Designing a nanobody against a Gemmobacter antibiotic biosynthesis monooxygenase

Target monooxygenase sequence: MLAKIYNLRFQNLNDARHAATYISEGMGGLVGELNISGLTVLLRKEGVVQAIARFDTQEDFVRVQNKRPDVISLLQKRFPCMIEDIAAVTVYSYEREAVSTV

Starting nanobody (VHH) sequence: QVQLQESGGGLVQPGGSLRLSCAASGLISSFNVMSWYRQAPGKERELVATTYSRTGITQYADSVKGRFTISRDNAKNTVSLQMNSLKPEDTAVYYCNLPRFSADGGDEYWGQGTQVTVSS

The predicted pose of the binder on its target:
Amino acid sequence: MLAKIYNLRFQNLNDARHAATYISEGMGGLVGELNISGLTVLLRKEGVVQAIARFDTQEDFVRVQNKRPDVISLLQKRFPCMIEDIAAVTVYSYEREAVSTV
Amino acid sequence: QVQLQESGGGLVQPGGSLRLSCAASGLISSFNVMSWYRQAPGKERELVATTYSRTGITQYADSVKGRFTISRDNAKNTVSLQMNSLKPEDTAVYYCNLPRFSADGGDEYWGQGTQVTVSS
Repeated sequence: MLAKIYNLRFQNLNDARHAATYISEGMGGLVGELNISGLTVLLRKEGVVQAIARFDTQEDFVRVQNKRPDVISLLQKRFPCMIEDIAAVTVYSYEREAVSTV
Repeated sequence: QVQLQESGGGLVQPGGSLRLSCAASGLISSFNVMSWYRQAPGKERELVATTYSRTGITQYADSVKGRFTISRDNAKNTVSLQMNSLKPEDTAVYYCNLPRFSADGGDEYWGQGTQVTVSS
């Protein structure tokens, strides 16, 4: 299994918070089209957002390796940020089944 | 192809209210984010408000928080901006914006704009 990690560094935490929402909505809307098997969006206090997309096949991974999703590209026009694209192998993944409480 | 049409601009006194509307036509299944921007003469276009369809989250520029409300009618593909307690500083052309996300390539759609003038 393969993963694409986007590390996005913003000028401040307020921009990062807004961008995390934007990425979550945009990438979440693309999970079917990109065949993403898992998506995690993290907000760090240093004004960093990390978007982690997992793929079951190399074919699906290579599509995003060759070209950033529009969510990421269009984001940079909306919020100034530095972007690092990282390729990784998913060595272990665990997800506990969510318990409905509300 | 997506087309955006703004309406509802006009001249209003300080403290007054206006309601802007933006109608989107075309393919709607990928419309996750809709925003209002504004541009005053001689200034850069600035983000005013955003609504997210999947979560219903709304976000606002600090200068309009508490005065402006963005809302969305997905059945009509319409986003609205209720502007209360208007100030001369709110005078601008207001634009509706819609990024379209795609794996292969995306577009960003803009309306033609509607003028809002706040003058005593």

The site on the target is mostly helical. One stretch presents His18, Thr21, Tyr22, Glu25 and Gly26, followed by Leu30, Glu33 and Leu34. Another runs from a loop, Lys67 to Asp70, into a helix bearing Val71, Leu74 and Arg78. Residues are numbered sequentially along each chain, without an antibody numbering scheme. Every structure and binding outcome here is computed, and none comes from an experiment. Each mutant is built on and compared with the baseline, the best design so far.

1. How does Val33Gly change binding to the target? It is predicted to erode binding severely. In the starting design, Val33 of CDR1 rests against the target's Tyr22, but the mutant has no reliable bound arrangement. Glycine probably costs both a hydrophobic contact and some stiffness in the loop.

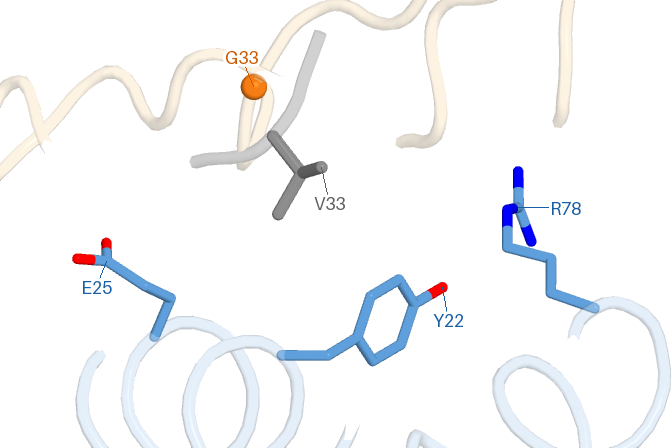
Val33Gly is shown near target Tyr22, Glu25 and Arg78, with the old side chain gray, the new one orange and target residues blue. These views use one predicted model apiece and draw its polar contacts as dashes; the text goes by what most predictions agree on, which may be fewer bonds.

2. Is Val33Phe/Phe101Leu expected to increase affinity for the target? No; a decrease is expected. The binder's Phe33 keeps the contact with target Tyr22 and also reaches Arg78. In CDR3, Phe101 lies against target Tyr22, Gly26, Leu30, Val71 and Leu74, whereas leucine misses Tyr22 and Leu30. The smaller side chain may fill this hydrophobic patch less well, though the two changes cannot be judged separately.

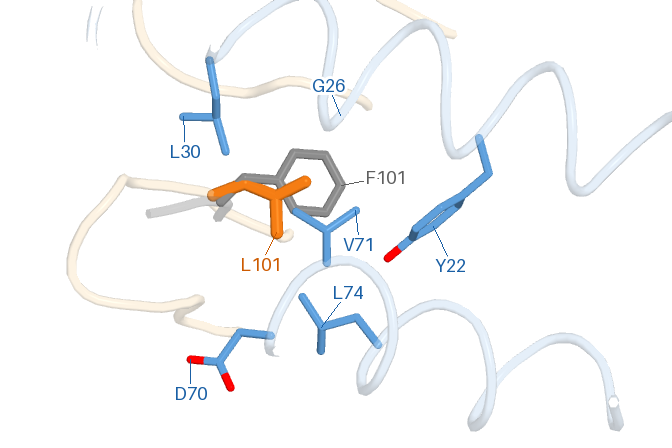
Phe101Leu is shown among target Tyr22, Gly26, Leu30, Val71 and Leu74.

3. In which direction does Arg54Gly push binding? Sharply downward, by prediction. Arg54 of CDR2 touches target Gly28 and hydrogen-bonds through its backbone to Glu25, while the mutant cannot be placed on the target with any certainty. Glycine could make the same backbone bond, so the cause may be a looser loop or the missing side-chain contact.

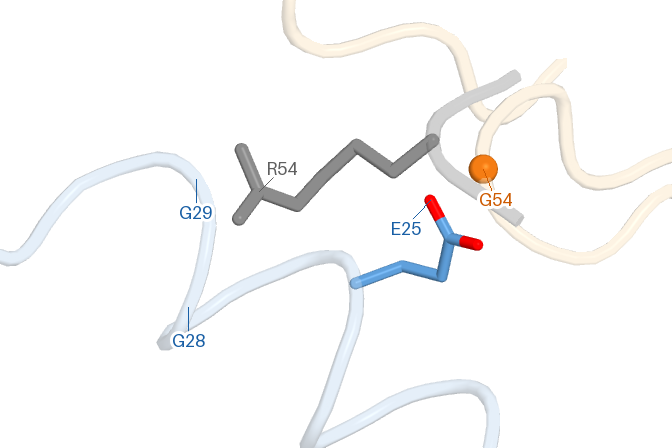
Arg54Gly is shown beside target Glu25, Gly28 and Gly29.

4. Is Tyr52Phe/Asp104Phe likely to make the binder stickier? No, it is predicted to be less sticky. Phe52 keeps tyrosine's contacts with target Thr21, Tyr22 and Glu25. Phe104 trades a backbone hydrogen bond to target Lys67 for packing along Arg63, Lys67, Arg68 and Pro69. New hydrogen bonds form elsewhere, but the binder's Asn97 loses its bond to target Arg78, and Phe101 leaves target Leu30. This pair alone does not reveal which change is responsible.

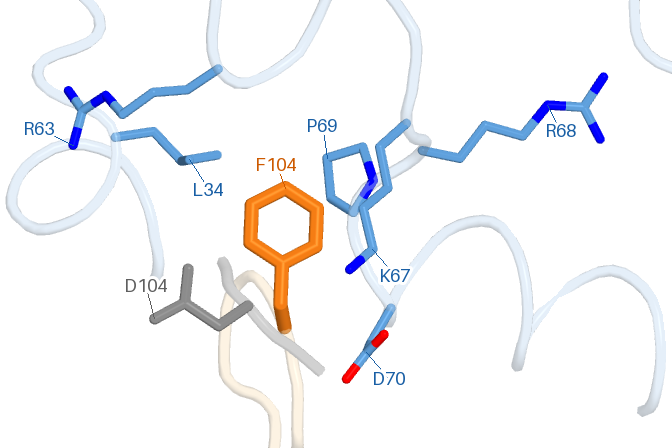
Asp104Phe is shown with target Arg63, Lys67, Arg68 and Pro69.

5. What does Ala103Leu do to binding? It leaves predicted binding about as it is, and the baseline stays. Ala103 of CDR3 touches target Glu33 and Leu34, with a backbone hydrogen bond to Glu33. Leucine keeps Leu34 but exchanges Glu33 for Arg63, Lys67 and Pro69. The binder also gains a hydrogen bond from Thr50 to target Arg78 and loses one from Asp104 to target Lys67. The gains and losses seem to cancel.

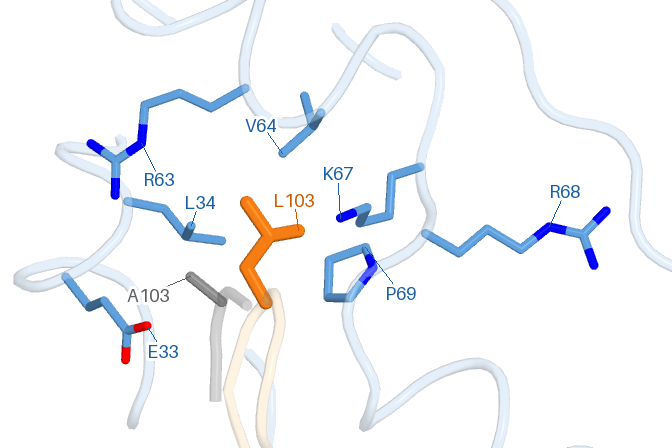
Ala103Leu is shown with target Glu33, Leu34, Arg63, Lys67 and Pro69.

6. Is Tyr52Trp expected to raise affinity? No; a large decrease is expected. Tyr52 of CDR2 lies along the target helix at Thr21, Tyr22 and Glu25, and with tryptophan no dependable complex emerges. The larger double ring is probably too bulky for this space.

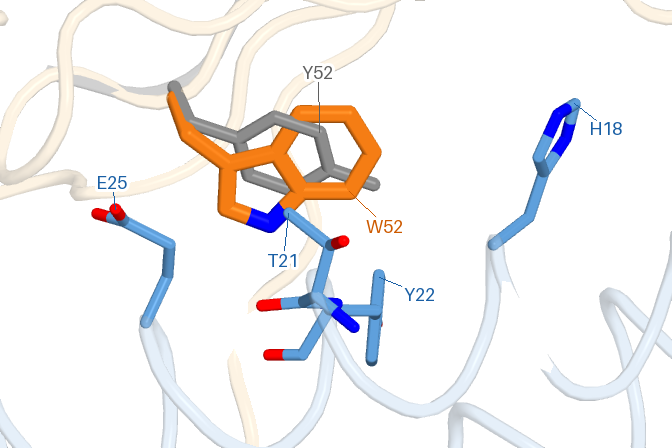
Tyr52Trp is laid onto the baseline's pose beside target His18, Thr21, Tyr22 and Glu25.

7. Which way does Arg54Ser push binding? Downward, in the prediction. Serine hydrogen-bonds to target Glu25 in place of arginine's backbone bond, but gives up the contact with Gly28. The binder's Thr55 also stops leaning on Glu25, while Gly105 gains a backbone bond to target Asp70. Since serine costs less than glycine, a small side chain may preserve part of the support that arginine gives this loop.

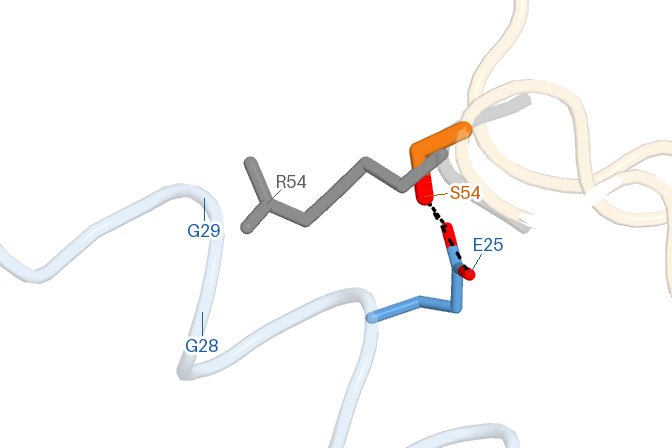
Arg54Ser is shown beside target Glu25, Gly28 and Gly29.

8. Is Gly106Asp/Asp107Asn likely to make the binder stickier? Yes, it is predicted to be stickier, and it becomes the baseline. Gly106 offers only a backbone hydrogen bond to target Asp70. Asp106 forms a salt bridge with target Lys67, hydrogen-bonds to the backbones of Pro69 and Val71, and sits against Asp70 and Leu74. Binder residue 107 merely grazes Leu74 before and after. Some contacts disappear, including Phe101's with target Leu74 and Ala103's bond to target Glu33. The new network suggests a role for Asp106, although neither change is tried alone.

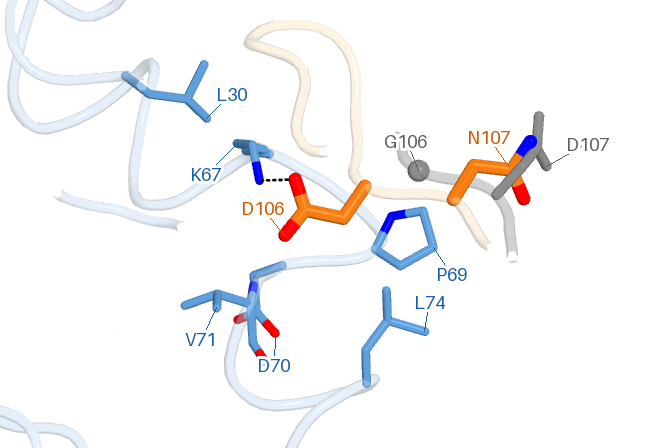
Gly106Asp/Asp107Asn is shown with target Lys67, Pro69, Asp70, Val71 and Leu74.

9. How does Ala103Gly change binding? It erodes modelled binding greatly. In the new baseline, Ala103 nestles against target Glu33 and Leu34, and without its methyl group the binder finds no convincing placement. Given that leucine is tolerated in the starting design, this position may need some side chain, for contact or to restrain CDR3, more than an exact size.

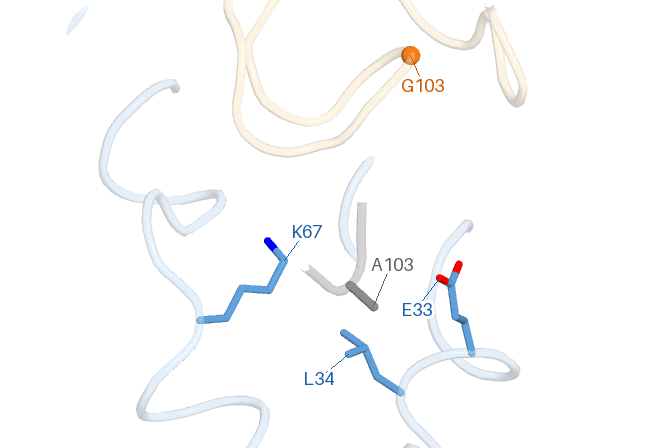
Ala103Gly is laid onto the baseline's pose near target Glu33, Leu34 and Lys67.

10. Is Asp104Phe on its own expected to increase affinity? No; a decrease is expected. In this baseline, Asp104 only brushes target Arg68, and phenylalanine makes similarly faint contact with Lys67 and Arg68. These contacts explain little. Perhaps a negative charge suits the basic neighborhood better than an exposed hydrophobic ring does.

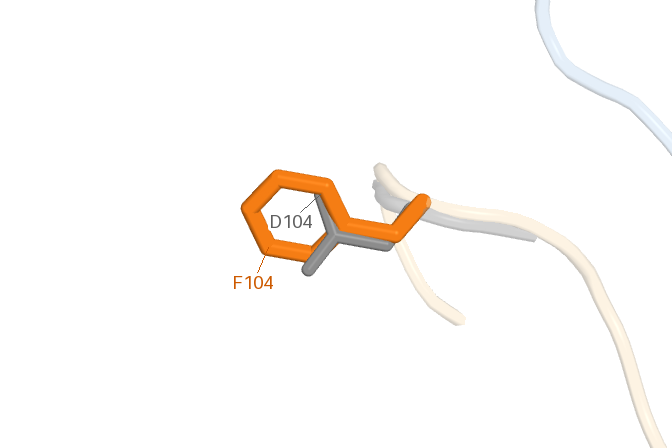
Asp104Phe is shown with no target residue near enough to draw.

11. In which direction does Tyr52Phe alone push binding? Strongly upward, by prediction, and the change joins the baseline. Before the change, Tyr52 hydrogen-bonds to the backbone of target His18 and touches Thr21, Tyr22 and Glu25. Phenylalanine loses the bond but keeps those contacts and settles against His18, as does the binder's Thr50. Meanwhile Phe101 slips off target Val71. Removing the hydroxyl probably lets CDR2 fit the helix more closely, which can be worth more than a hydrogen bond. The loss in mutant 4 may therefore reflect Asp104Phe or the different baseline.

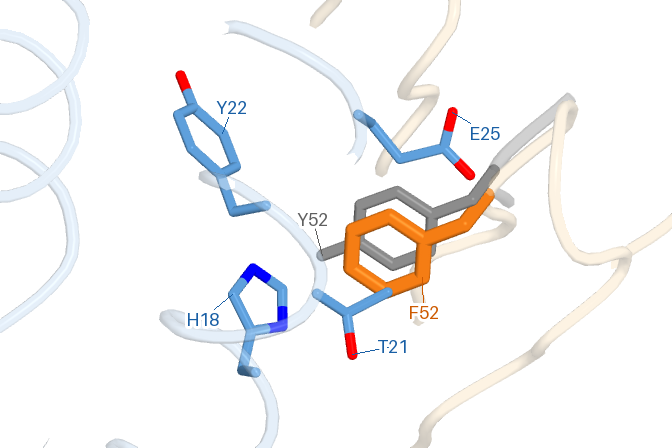
Tyr52Phe is shown against target His18, Thr21, Tyr22 and Glu25.

12. Is Asp106Glu likely to make the binder stickier? No, it is predicted to be far less sticky. Asp106 ties CDR3 to target Lys67 and the backbones of Pro69 and Val71, whereas the glutamate mutant yields no trustworthy complex. The charge is the same, so the extra methylene probably puts the carboxylate out of register with its partners.

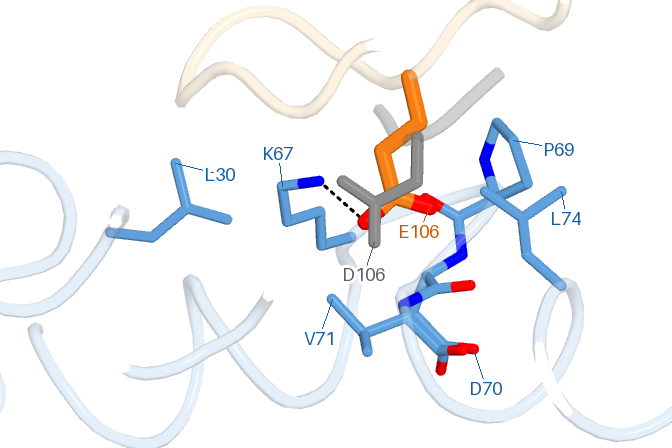
Asp106Glu is shown with target Lys67, Pro69, Asp70, Val71 and Leu74.

13. What does Phe101Gln do to binding? It is computed to weaken binding drastically. The baseline's Phe101 presses against target Tyr22 and Gly26, where the lack of a side chain leaves room for a flat ring. With glutamine, the binder's position becomes uncertain. A flexible polar amide is presumably a poor match for this nonpolar surface.

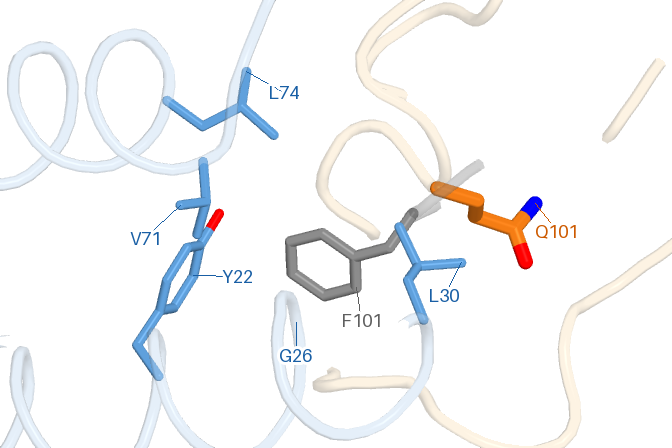
Phe101Gln is laid onto the baseline's pose among target Tyr22, Gly26, Leu30, Val71 and Leu74.

14. Is Phe52Tyr/Ala103Ser expected to raise affinity? No; a drop is expected. With the hydroxyl restored, binder residues 52 and 50 both lose their packing against target His18. Ser103 gives up alanine's firm contact with target Glu33 and only skims that region. The first effect mirrors mutant 11, but serine's own contribution cannot be separated from it.

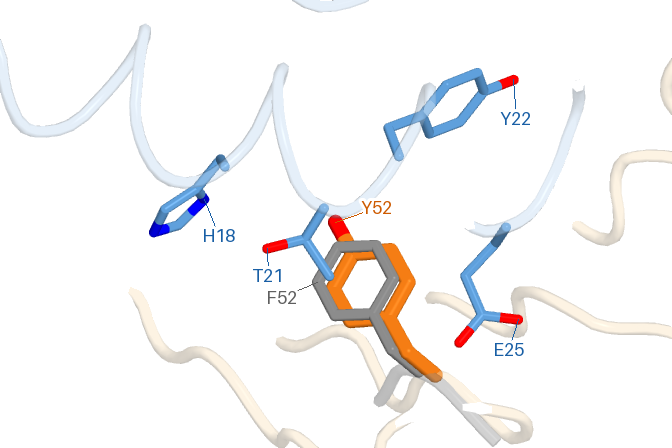
Phe52Tyr is shown against target His18, Thr21, Tyr22 and Glu25.

15. Which way does Phe101Tyr/Ser102Gln push binding? Steeply downward, in the prediction. In the baseline, Phe101 meets target Tyr22 and Gly26, and Ser102 makes a backbone hydrogen bond to target Lys67. The mutant has no well-defined binding mode. A hydroxyl in a nonpolar patch, a longer side chain at 102, or both could be responsible.

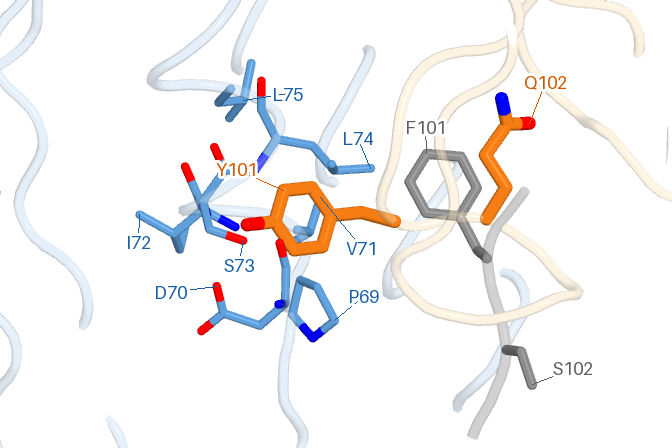
Phe101Tyr/Ser102Gln is laid onto the baseline's pose beside target Pro69 through Leu75.

16. Is Gly105Ala/Asp106Thr likely to make the binder stickier? No, it is predicted to be much less sticky. Thr106 still touches target Asp70 and Leu74 but loses the salt bridge to Lys67 and the bonds to Pro69 and Val71. Gly105 only grazes the target loop, and alanine makes no lasting contact. Although Phe101 regains target Val71, the lost polar network probably matters more. Alanine may also distort the turn.

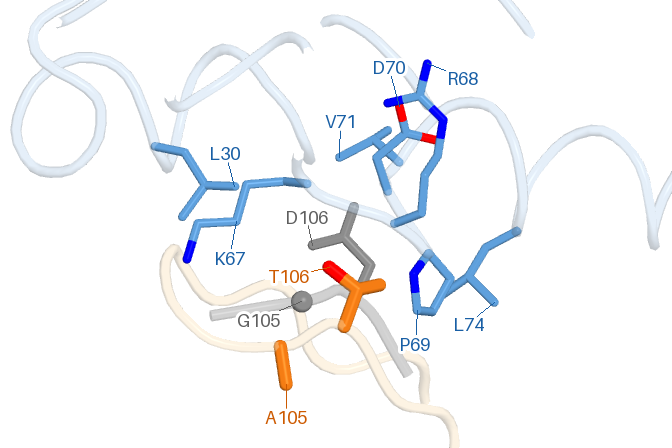
Gly105Ala/Asp106Thr is shown with target Lys67 through Val71, Leu30 and Leu74.

The best design is mutant 11, which carries Tyr52Phe/Gly106Asp/Asp107Asn. It is predicted to bind far better than the starting design, and its interface is modelled with confidence.

Final sequence: QVQLQESGGGLVQPGGSLRLSCAASGLISSFNVMSWYRQAPGKERELVATTFSRTGITQYADSVKGRFTISRDNAKNTVSLQMNSLKPEDTAVYYCNLPRFSADGDNEYWGQGTQVTVSS

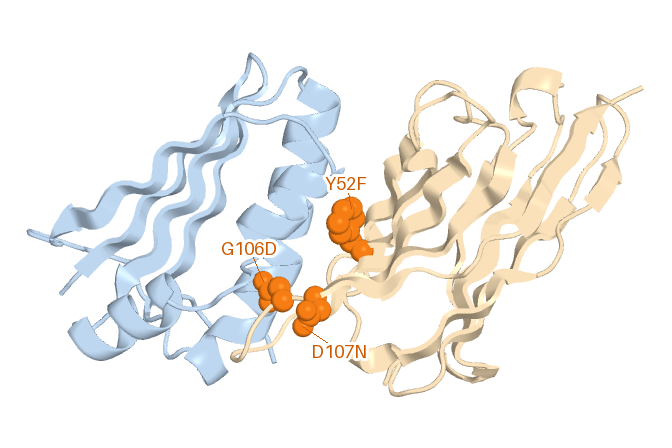
The whole final complex is shown with the target pale blue, the binder pale orange and the Tyr52Phe/Gly106Asp/Asp107Asn side chains as orange spheres.

Against this target, the predictions favor closely fitted nonpolar side chains along the helix from His18 to Gly26. The binder supplies Phe52 over target His18, Thr21, Tyr22 and Glu25, Val33 beside target Tyr22, and Phe101 over target Tyr22 and Gly26. At the target's Lys67 loop they favor a short acidic side chain, Asp106, introduced here together with Asn107. Hydrogen bonds border this core, from the binder's Arg54 and Thr55 to target Glu25, and from its Ser35 and Asn97 to target Arg78, though of these only position 54 is varied. Binder position 103 accepts alanine or, in the starting design, leucine.

The predictions disfavor glycine at binder positions 33, 54 and 103, serine at 54, a hydroxyl or larger ring at 52, glutamine at 101, phenylalanine at 104 and the longer glutamate at 106. Leucine or tyrosine at 101 and threonine at 106 also look unfavorable, with less certainty because each comes paired with another change.